# Fitting a nanobody to a YCII-related protein

The binder covers a mostly helical surface on the YCII-related domain-containing protein of Leptospirillum ferrooxidans, where aromatic rings and small glycines lie alongside acidic side chains.

Target sequence: MVLYTVVIRYAKSREEVGAVVESHRAYLDGFIENGMLLASGPLETGDGGILWVRANSRESLMEMIEGDPYSLSGVAEFSVLGFDVKKLAPGMVSTLSV

Starting nanobody (VHH): QVKLEESGGGLVQAGRSLRLSCAASEHIDSLFLMGWFRQAPGKERESVAVIIISKDVTSYADSVKGRFTISRDNAKKTLYLQMNSLKPEDTAVYYCAAGGKSDPRWDSWGQGTQVTVSS

Computed backbone of the complex, before any changes:
């Protein structure tokens, strides 16, 4: 199984990012509901965020990123790290099986 | 899946305007996402404008902000892209795309309409 960690790094001022954050959150809400977005939240450093994504393909993930308001407005850059799951906590098995 | 058909493309002089239409097989308000994307020959596809339907929230690419406007007419099942102050850089095939409420992925795509902006 391959999961994706998407690292978001702000590329513009906090004011500029702040003007887009509500649109970004509204966009992500739909992907949370369909199970594609597993989790998201801000980086501890305050200069970006992380998405944990279960996507059918890297191409499907890149389409999700392409439509993100953060991507359209250029306020953030996205880095995608796919990894092969070799160890999984027992509680996560049932969550990812759905 | 919603069926989408774009129209309104053509050849237009720089500085002029064009309006694209996207006819959908169901009411726009039943969808989660709609948007316009474009692809010039030899380039990667890029997003132009996105609307999150339930929140009536719109977002625009920096390159088109202030010039292009996305809108919809739910009764006519149509999404629009008003393109003002067109530049040669706007030359591309324009695609309408949508995601449903139960599956918001960009899974529904039109066949595209060509927009060519002459200098």
């Amino acid at each position: 199984m391959v999961l994706y960690t998407v690292v978001i790094r702000y590329a513009k001022s906090r004011e500029e990012v702040g003007a887009v954050v509500e649109s970004h959150r509204a966009y992500l809400d739909g992907f949370i509901e369909n199970g594609m977005l597993l989790a998201s939240g801000p980086l501890e450093t305050g200069d970006g965020g992380i998405l944990w994504v279960r996507a059918n393909s890297r191409e499907s993930l890149m389409e999700m990123i392409e439509g993100d308001p953060y991507s359209l407005s250029g306020v953030a850059e996205f880095s995608v790290l796919g990894f092969d799951v070799k160890k999984l906590a027992p509680g996560m098995v049932s969550t990812l099986s759905v | 899946q919603v069926k989408l058909e774009e129209s309104g493309g053509g050849l237009v002089q720089a500085g002029r305007s064009l309006r694209l239409s996207c006819a959908a097989s169901e009411h726009i308000d039943s969808l989660f996402l709609m948007g316009w994307f474009r692809q010039a020959p030899g380039k990667e596809r890029e997003s132009v404008a996105v609307i999150i339907i339930s929140k009536d929230v719109t977002s625009y690419a920096d390159s088109v902000k202030g010039r292009f406007t996305i809108s919809r007419d739910n009764a006519k099942k149509t999404l629009y892209l008003q393109m003002n102050s067109l530049k040669p850089e706007d030359t591309a095939v324009y695609y309408c795309a949508a995601g449903g409420k139960s599956d918001p992925r960009w899974d529904s795509w039109g066949q595209g309409t060509q927009v060519t902006v002459s200098s």

Every structure and binding outcome here is computed rather than measured. Each design makes one swap in the template, meaning the best binder so far. Numbering runs sequentially along each chain, without an antibody scheme, and CDR1 to CDR3 are the binder's variable loops.

## Design 1

Problem: Binder Ile28, in CDR1, has no lasting contact with the target. Is the isoleucine 28 to leucine variant predicted to bind more strongly?

Solution: No, it is predicted to bind more weakly, so the template stays. Leucine makes no lasting contact either, and the contacts do not explain the loss.

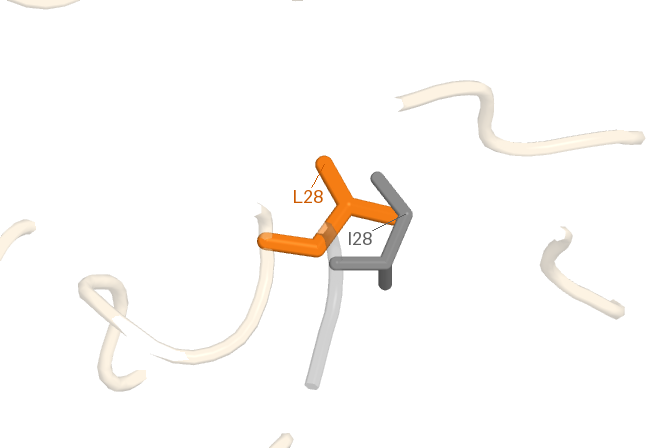
Isoleucine 28 to leucine, with the old side chain gray and the new one orange; target residues, blue in other close-ups, are too distant to appear. Here and below, any dashes link polar atoms that lie close in one sampled model; the text follows the consensus of the predictions, so the two can differ.

## Design 2

Problem: Binder Lys101, in CDR3, has no regular target partner. Is lysine 101 to glycine better, worse or the same as the template?

Solution: About the same in the prediction, and the swap is not kept. Gly101 grazes target Asn34 and Met36. Binder Asp103 gains hydrogen bonds to target Asn56 and Ser60, while binder Pro104 leaves target Asn34 and binder Trp106 loses its hydrogen bond to target Tyr27. These changes may cancel.

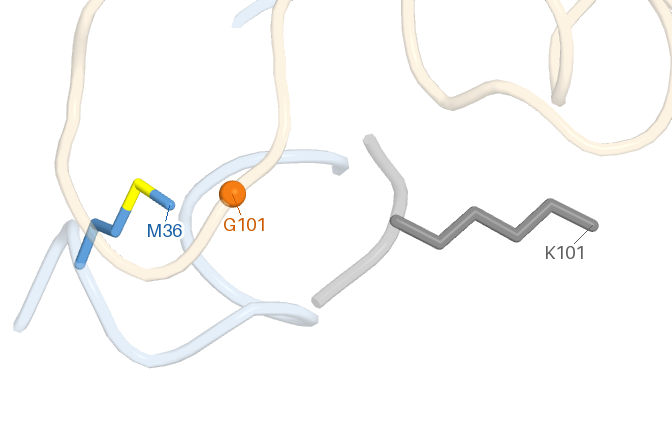
Lysine 101 to glycine near target Met36, with the old binder laid onto the new pose.

## Design 3

Problem: Binder Trp106, in CDR3, hydrogen-bonds to target Tyr27 and rests against Glu63 and Gly67. Is tryptophan 106 to arginine tolerated without loss of affinity?

Solution: No, predicted affinity falls sharply, and the binder cannot be placed reliably. Despite the acid nearby, a flexible, positive side chain seems a poor substitute for the broad ring.

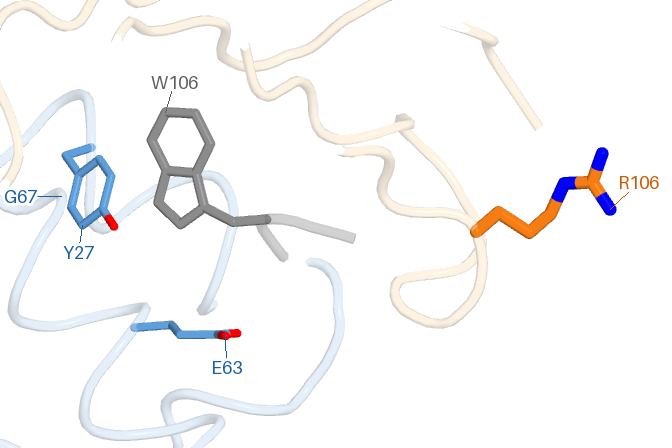
Tryptophan 106 to arginine, laid onto the earlier pose beside target Tyr27, Glu63 and Gly67.

## Design 4

Problem: Tryptophan 106 to phenylalanine offers a smaller ring to target Tyr27, Glu63 and Gly67. Which way does affinity shift?

Solution: Downward; modelled affinity drops. Phe106 keeps only the Gly67 contact, and binder Leu33 leaves target Phe31. New links, including a salt bridge from binder Arg105 to target Glu63, apparently cannot replace tryptophan's larger face and hydrogen-bond donor.

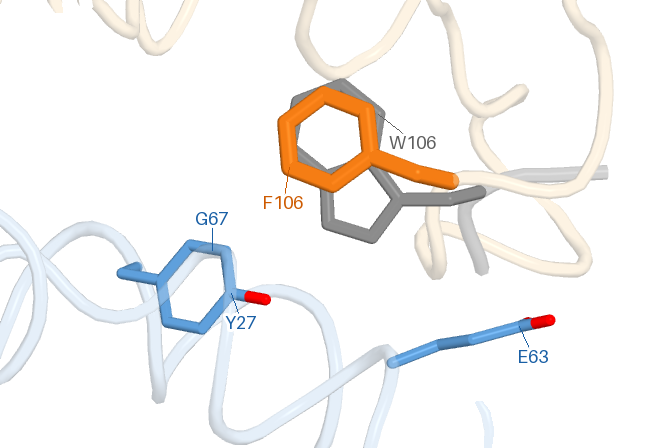
Tryptophan 106 to phenylalanine beside target Tyr27, Glu63 and Gly67.

## Design 5

Problem: Binder Ser59, in CDR2, sits against target Pro69. Is the serine 59 to tyrosine variant predicted to bind more strongly?

Solution: No, it is predicted to bind far more weakly, with no dependable arrangement of the complex. The space beside Pro69 may be too tight for a large ring.

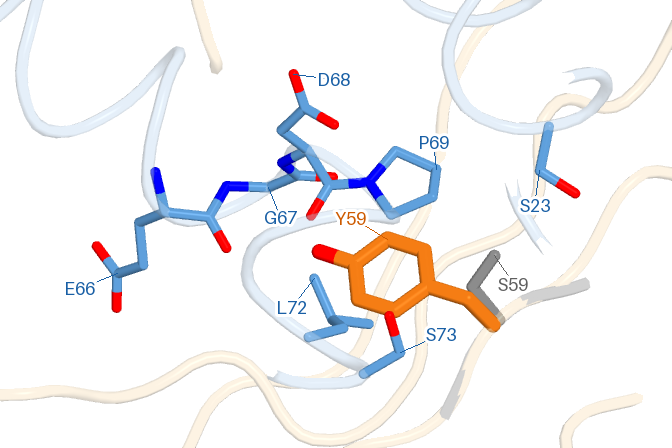
Serine 59 to tyrosine, laid onto the earlier pose near target Asp68, Pro69 and Leu72.

## Design 6

Problem: Binder Pro104, in CDR3, touches target Gly30, Phe31 and Asn34. Is proline 104 to glycine better, worse or the same for binding?

Solution: Worse, as computed. Gly104 only brushes target Phe31 and Met36. Removing the ring takes away nonpolar surface and probably loosens the loop.

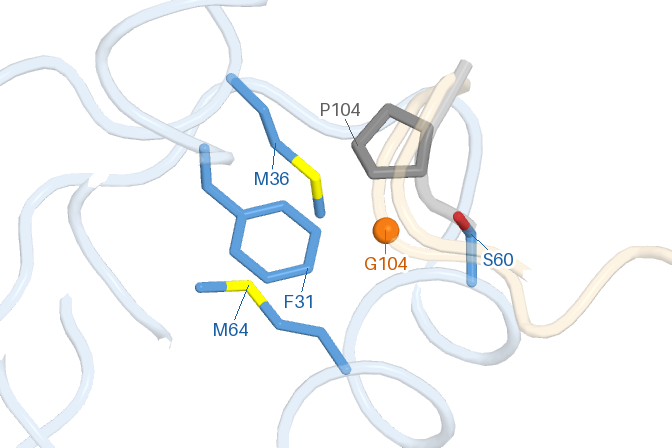
Proline 104 to glycine near target Phe31 and Met36, with the old binder laid onto the new pose.

## Design 7

Problem: Binder Val57, in CDR2, contacts target Ser23. Is valine 57 to leucine tolerated without loss of affinity?

Solution: Yes, and predicted affinity even improves, making this the new template. Leu57 lies against target Glu22, while binder Ile52 picks up target Ser23. Binder Asp103 gains a hydrogen bond to target Asn34, though binder Asp62 leaves target Ser73. Leucine's extra reach may let CDR2 cover more of the helix.

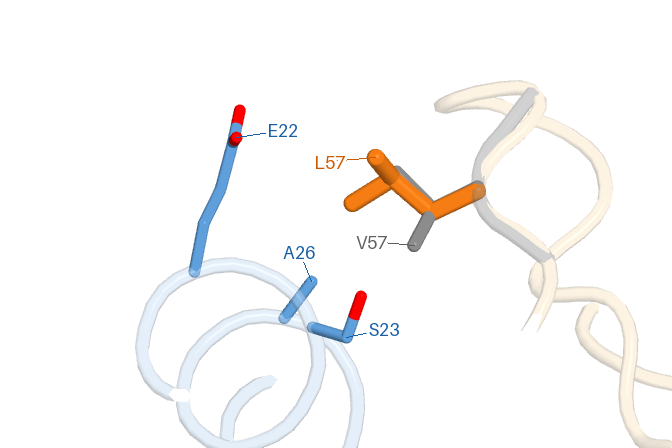
Valine 57 to leucine beside target Glu22, Ser23 and Ala26.

## Design 8

Problem: In the Leu57 template, binder Trp106 still meets target Tyr27, Glu63 and Gly67. In which direction does tryptophan 106 to alanine move affinity?

Solution: Downward, by a large predicted margin. Ala106 holds no stable contact, and binder Phe37 and Ser47 lose their packing against target Glu66. Binder Arg105 finds target Phe31, Ser60 and Glu63, but losing the ring seems to unsettle the neighboring framework.

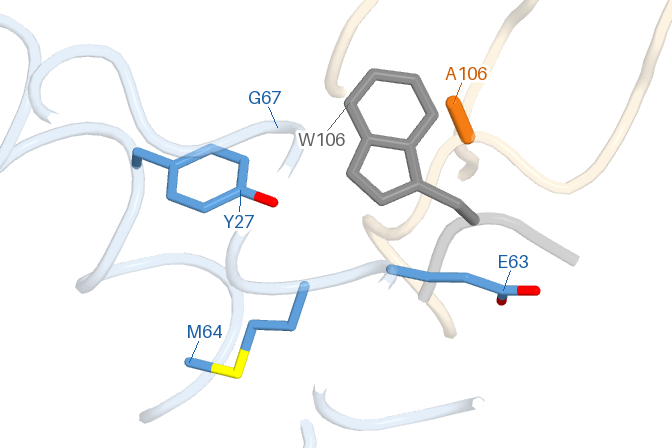
Tryptophan 106 to alanine beside target Tyr27, Glu63, Met64 and Gly67.

## Design 9

Problem: Binder Ile52, in CDR2, lies across target Ser23, Ala26 and Tyr27. Is the isoleucine 52 to arginine variant predicted to bind more strongly?

Solution: No, far weaker binding is expected, and no trustworthy pose emerges. A long, charged side chain probably fits this uncharged patch poorly.

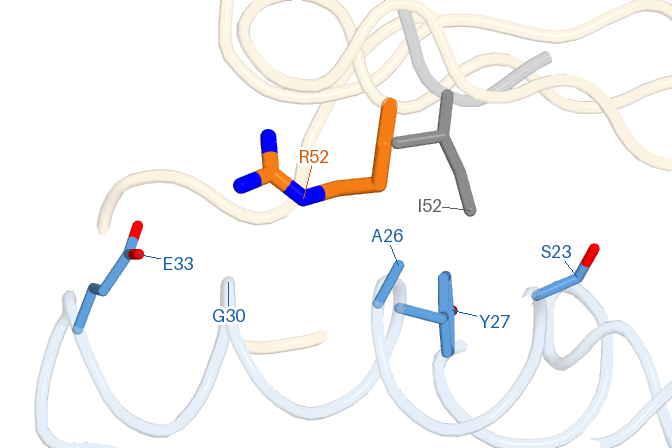
Isoleucine 52 to arginine near target Ser23, Ala26, Tyr27 and Glu33.

## Design 10

Problem: Binder Phe32, in CDR1, leans on target Tyr27 and Gly30. Is phenylalanine 32 to leucine better, worse or the same as the template?

Solution: Far worse in the prediction. Leu32 keeps Gly30 but loses Tyr27, and binder Ile52 leaves target Ser23, although binder Asp62 regains target Leu72 and Ser73. A flat ring likely spans the glycine and tyrosine better than a branched chain.

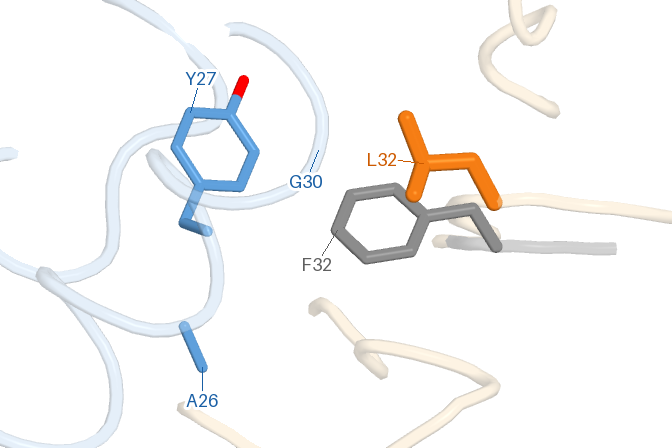
Phenylalanine 32 to leucine beside target Ala26, Tyr27 and Gly30.

## Design 11

Problem: Isoleucine 52 to phenylalanine puts a ring where the binder touches target Ser23, Ala26 and Tyr27. Is it tolerated without loss of affinity?

Solution: No, the computed loss is large, and the binder's placement becomes uncertain. Phenylalanine is nonpolar yet fares like arginine, suggesting that bulk is a shared problem.

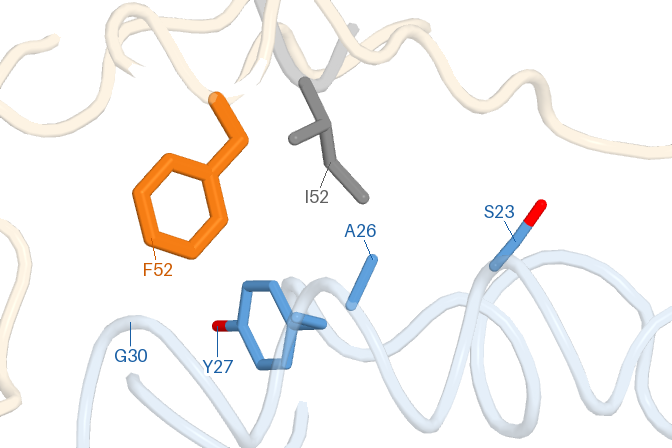
Isoleucine 52 to phenylalanine beside target Ser23, Ala26, Tyr27 and Gly30.

## Design 12

Problem: Tryptophan 106 to valine replaces the binder's ring against target Tyr27, Glu63 and Gly67 with a short, branched group. Which way does affinity go?

Solution: Downward; predicted affinity drops steeply. Val106 has no persistent contact, and binder Arg45 loses its salt bridge to target Glu63. As with alanine, binder Arg105 gains target Phe31 and Ser60. Being nonpolar seems insufficient without reach.

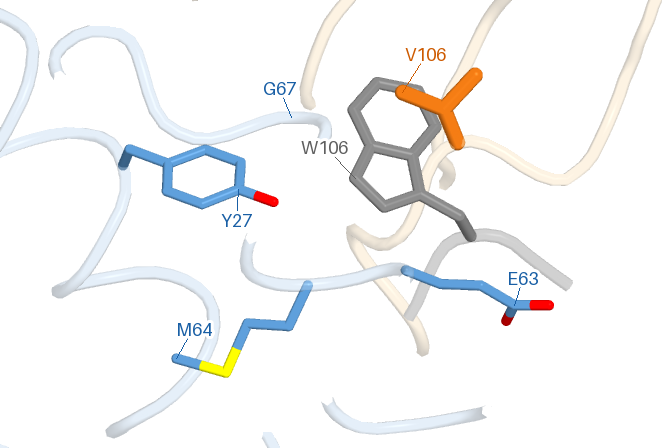
Tryptophan 106 to valine beside target Tyr27, Glu63, Met64 and Gly67.

## Design 13

Problem: Binder Arg105, in CDR3, touches target Met36. Is the arginine 105 to proline variant predicted to bind more strongly?

Solution: Yes, stronger binding is predicted, and Pro105 joins Leu57 in the template. It nestles among target Phe31, Met36, Ser60, Glu63 and Met64. Binder Ser102 and Asp103 gain hydrogen bonds to target Asn34 and Asn56, respectively, while a few contacts go, including binder Phe32's with target Tyr27. The compact ring probably suits this largely nonpolar patch and may steady the loop.

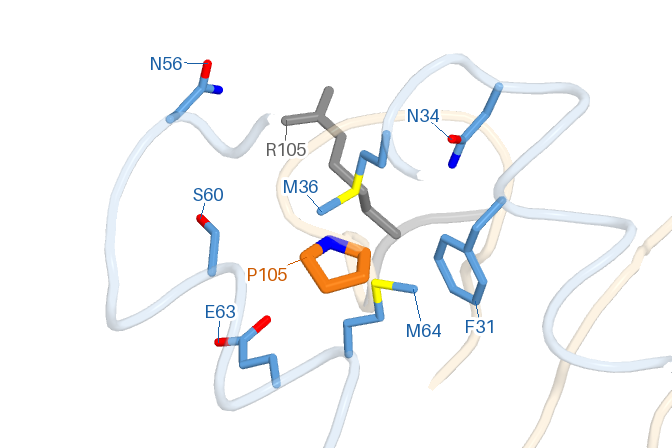
Arginine 105 to proline among target Phe31, Met36, Ser60, Glu63 and Met64.

## Design 14

Problem: Binder Asp103, in CDR3, now touches target Met36 and hydrogen-bonds with Asn56 and Ser60. Is aspartate 103 to asparagine better, worse or the same?

Solution: Worse, as modelled. Asn103 keeps Met36 and Asn56 and bonds to the backbone of target Arg54, but loses Ser60. Binder Ser102 also loses its bond to target Asn34. The charged carboxylate may be a better acceptor for Ser60's hydroxyl than the neutral amide.

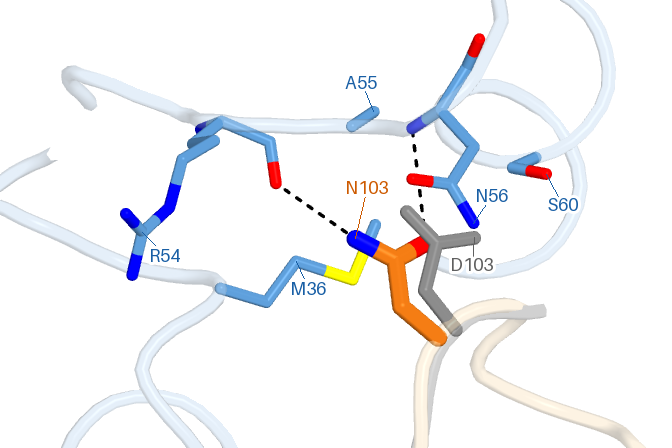
Aspartate 103 to asparagine beside target Met36, Arg54, Asn56 and Ser60.

## Design 15

Problem: Binder Trp106 now hydrogen-bonds to the backbone of target Glu63 and covers Glu63 and Gly67. Is tryptophan 106 to asparagine tolerated without loss of affinity?

Solution: No, expected affinity falls greatly, and the complex has no reliable geometry. Asparagine can donate a hydrogen bond, but presumably lacks the necessary length and surface.

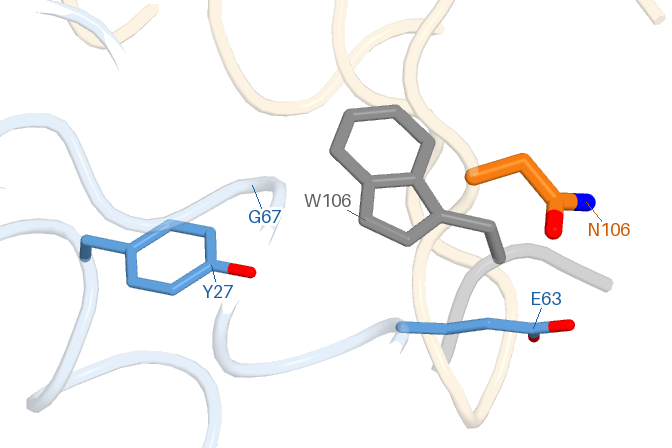
Tryptophan 106 to asparagine beside target Tyr27, Glu63 and Gly67.

## Design 16

Problem: Tryptophan 106 to lysine puts a positive charge where the binder's ring meets target Glu63 and Gly67. In which direction does affinity shift?

Solution: Downward, with a large predicted loss and no convincing pose. As with arginine, a possible salt bridge seems unable to replace flat packing over glycine.

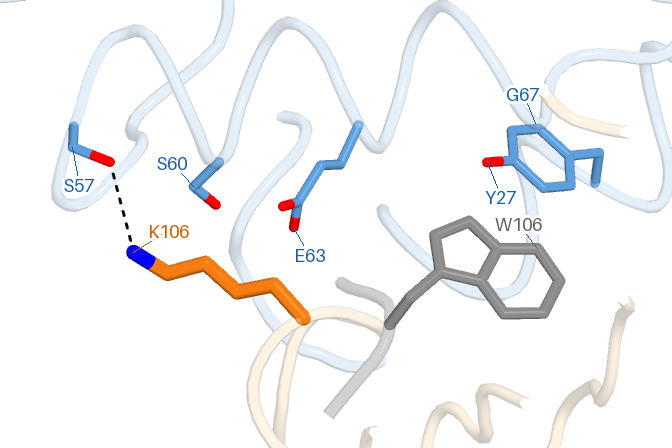
Tryptophan 106 to lysine near target Tyr27, Ser60, Glu63 and Gly67.

## Design 17

Problem: Binder Ile52 still spans target Ser23, Ala26 and Tyr27. Is the isoleucine 52 to proline variant predicted to bind more strongly?

Solution: No, weaker binding is predicted. Pro52 reaches only Ala26, and binder Phe32 leaves target Gly30, although binder Lys55 gains a salt bridge to target Asp29. Proline may avoid the crowding of larger replacements while covering too little helix.

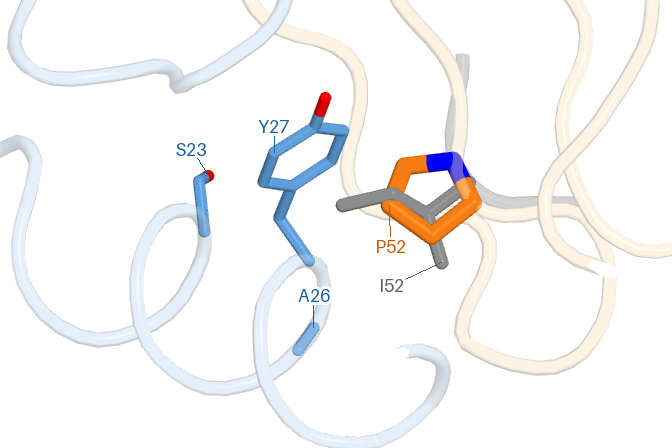
Isoleucine 52 to proline beside target Ser23, Ala26 and Tyr27.

## Design 18

Problem: In the template carrying Leu57 and Pro105, binder Lys101 just skims target Asn34. Is lysine 101 to glycine better, worse or the same here?

Solution: Better in the prediction, and the swap is kept. Gly101 only brushes target Gly30, Phe31 and Asn34, but binder Phe32 gains target Tyr27 and Phe31. Binder Asp103 adds a hydrogen bond to target Asn56, while binder Ser102 loses its bond to target Asn34. Glycine may give its neighbors room to settle. Since the same swap was neutral in design 2, the benefit seems to depend on the swaps kept in between.

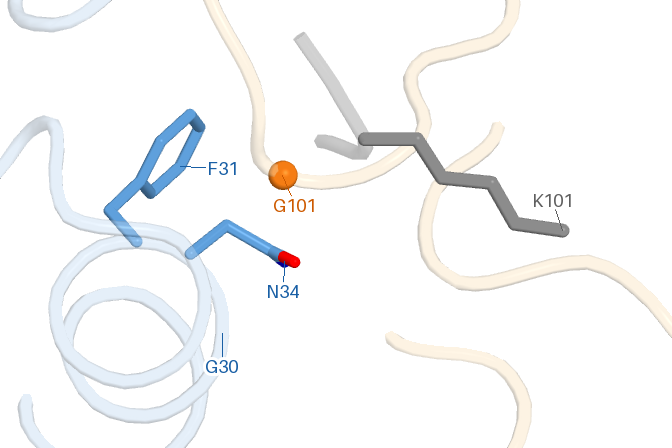
Lysine 101 to glycine beside target Gly30, Phe31 and Asn34.

## What this target wants

The best binder is design 18, which combines valine 57 to leucine, arginine 105 to proline and lysine 101 to glycine. It is predicted to bind far better than the starting nanobody, and its interface is modelled with confidence.

Final sequence: QVKLEESGGGLVQAGRSLRLSCAASEHIDSLFLMGWFRQAPGKERESVAVIIISKDLTSYADSVKGRFTISRDNAKKTLYLQMNSLKPEDTAVYYCAAGGGSDPPWDSWGQGTQVTVSS

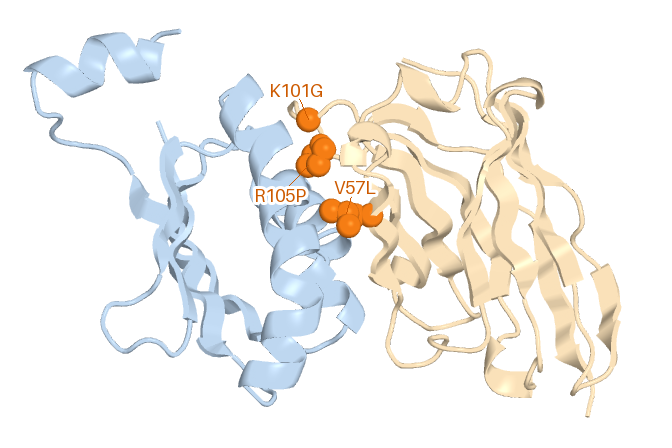
The final complex, with the target pale blue, the binder pale orange and the side chains that differ from the start as orange spheres.

The predictions favor aromatic rings over the target's helical glycines: binder Trp106 against target Gly67 and Glu63, and binder Phe32 against target Gly30, Tyr27 and Phe31. Every replacement tried at 106 lowers predicted affinity, phenylalanine least.

In the binder's CDR2, they favor medium-sized nonpolar side chains, Ile52 and Leu57, and a small Ser59. In CDR3, they favor Pro105 against the target's Phe31, Met36 and Met64, a carboxylate at 103 for target Asn56 and Ser60, and, in that setting, glycine at 101.

Binder Leu33, Phe37, Ser47 and Val50 add packing, while binder Arg45 pairs with target Glu63 and Glu66, and binder Asp62 with target Lys12. No swap tests these positions.

The predictions argue against small or charged residues at binder position 106, bulk at 52 or 59, proline at 52 and leucine at 32. They also disfavor asparagine at 103 and, on the starting template, glycine at 104 and leucine at 28.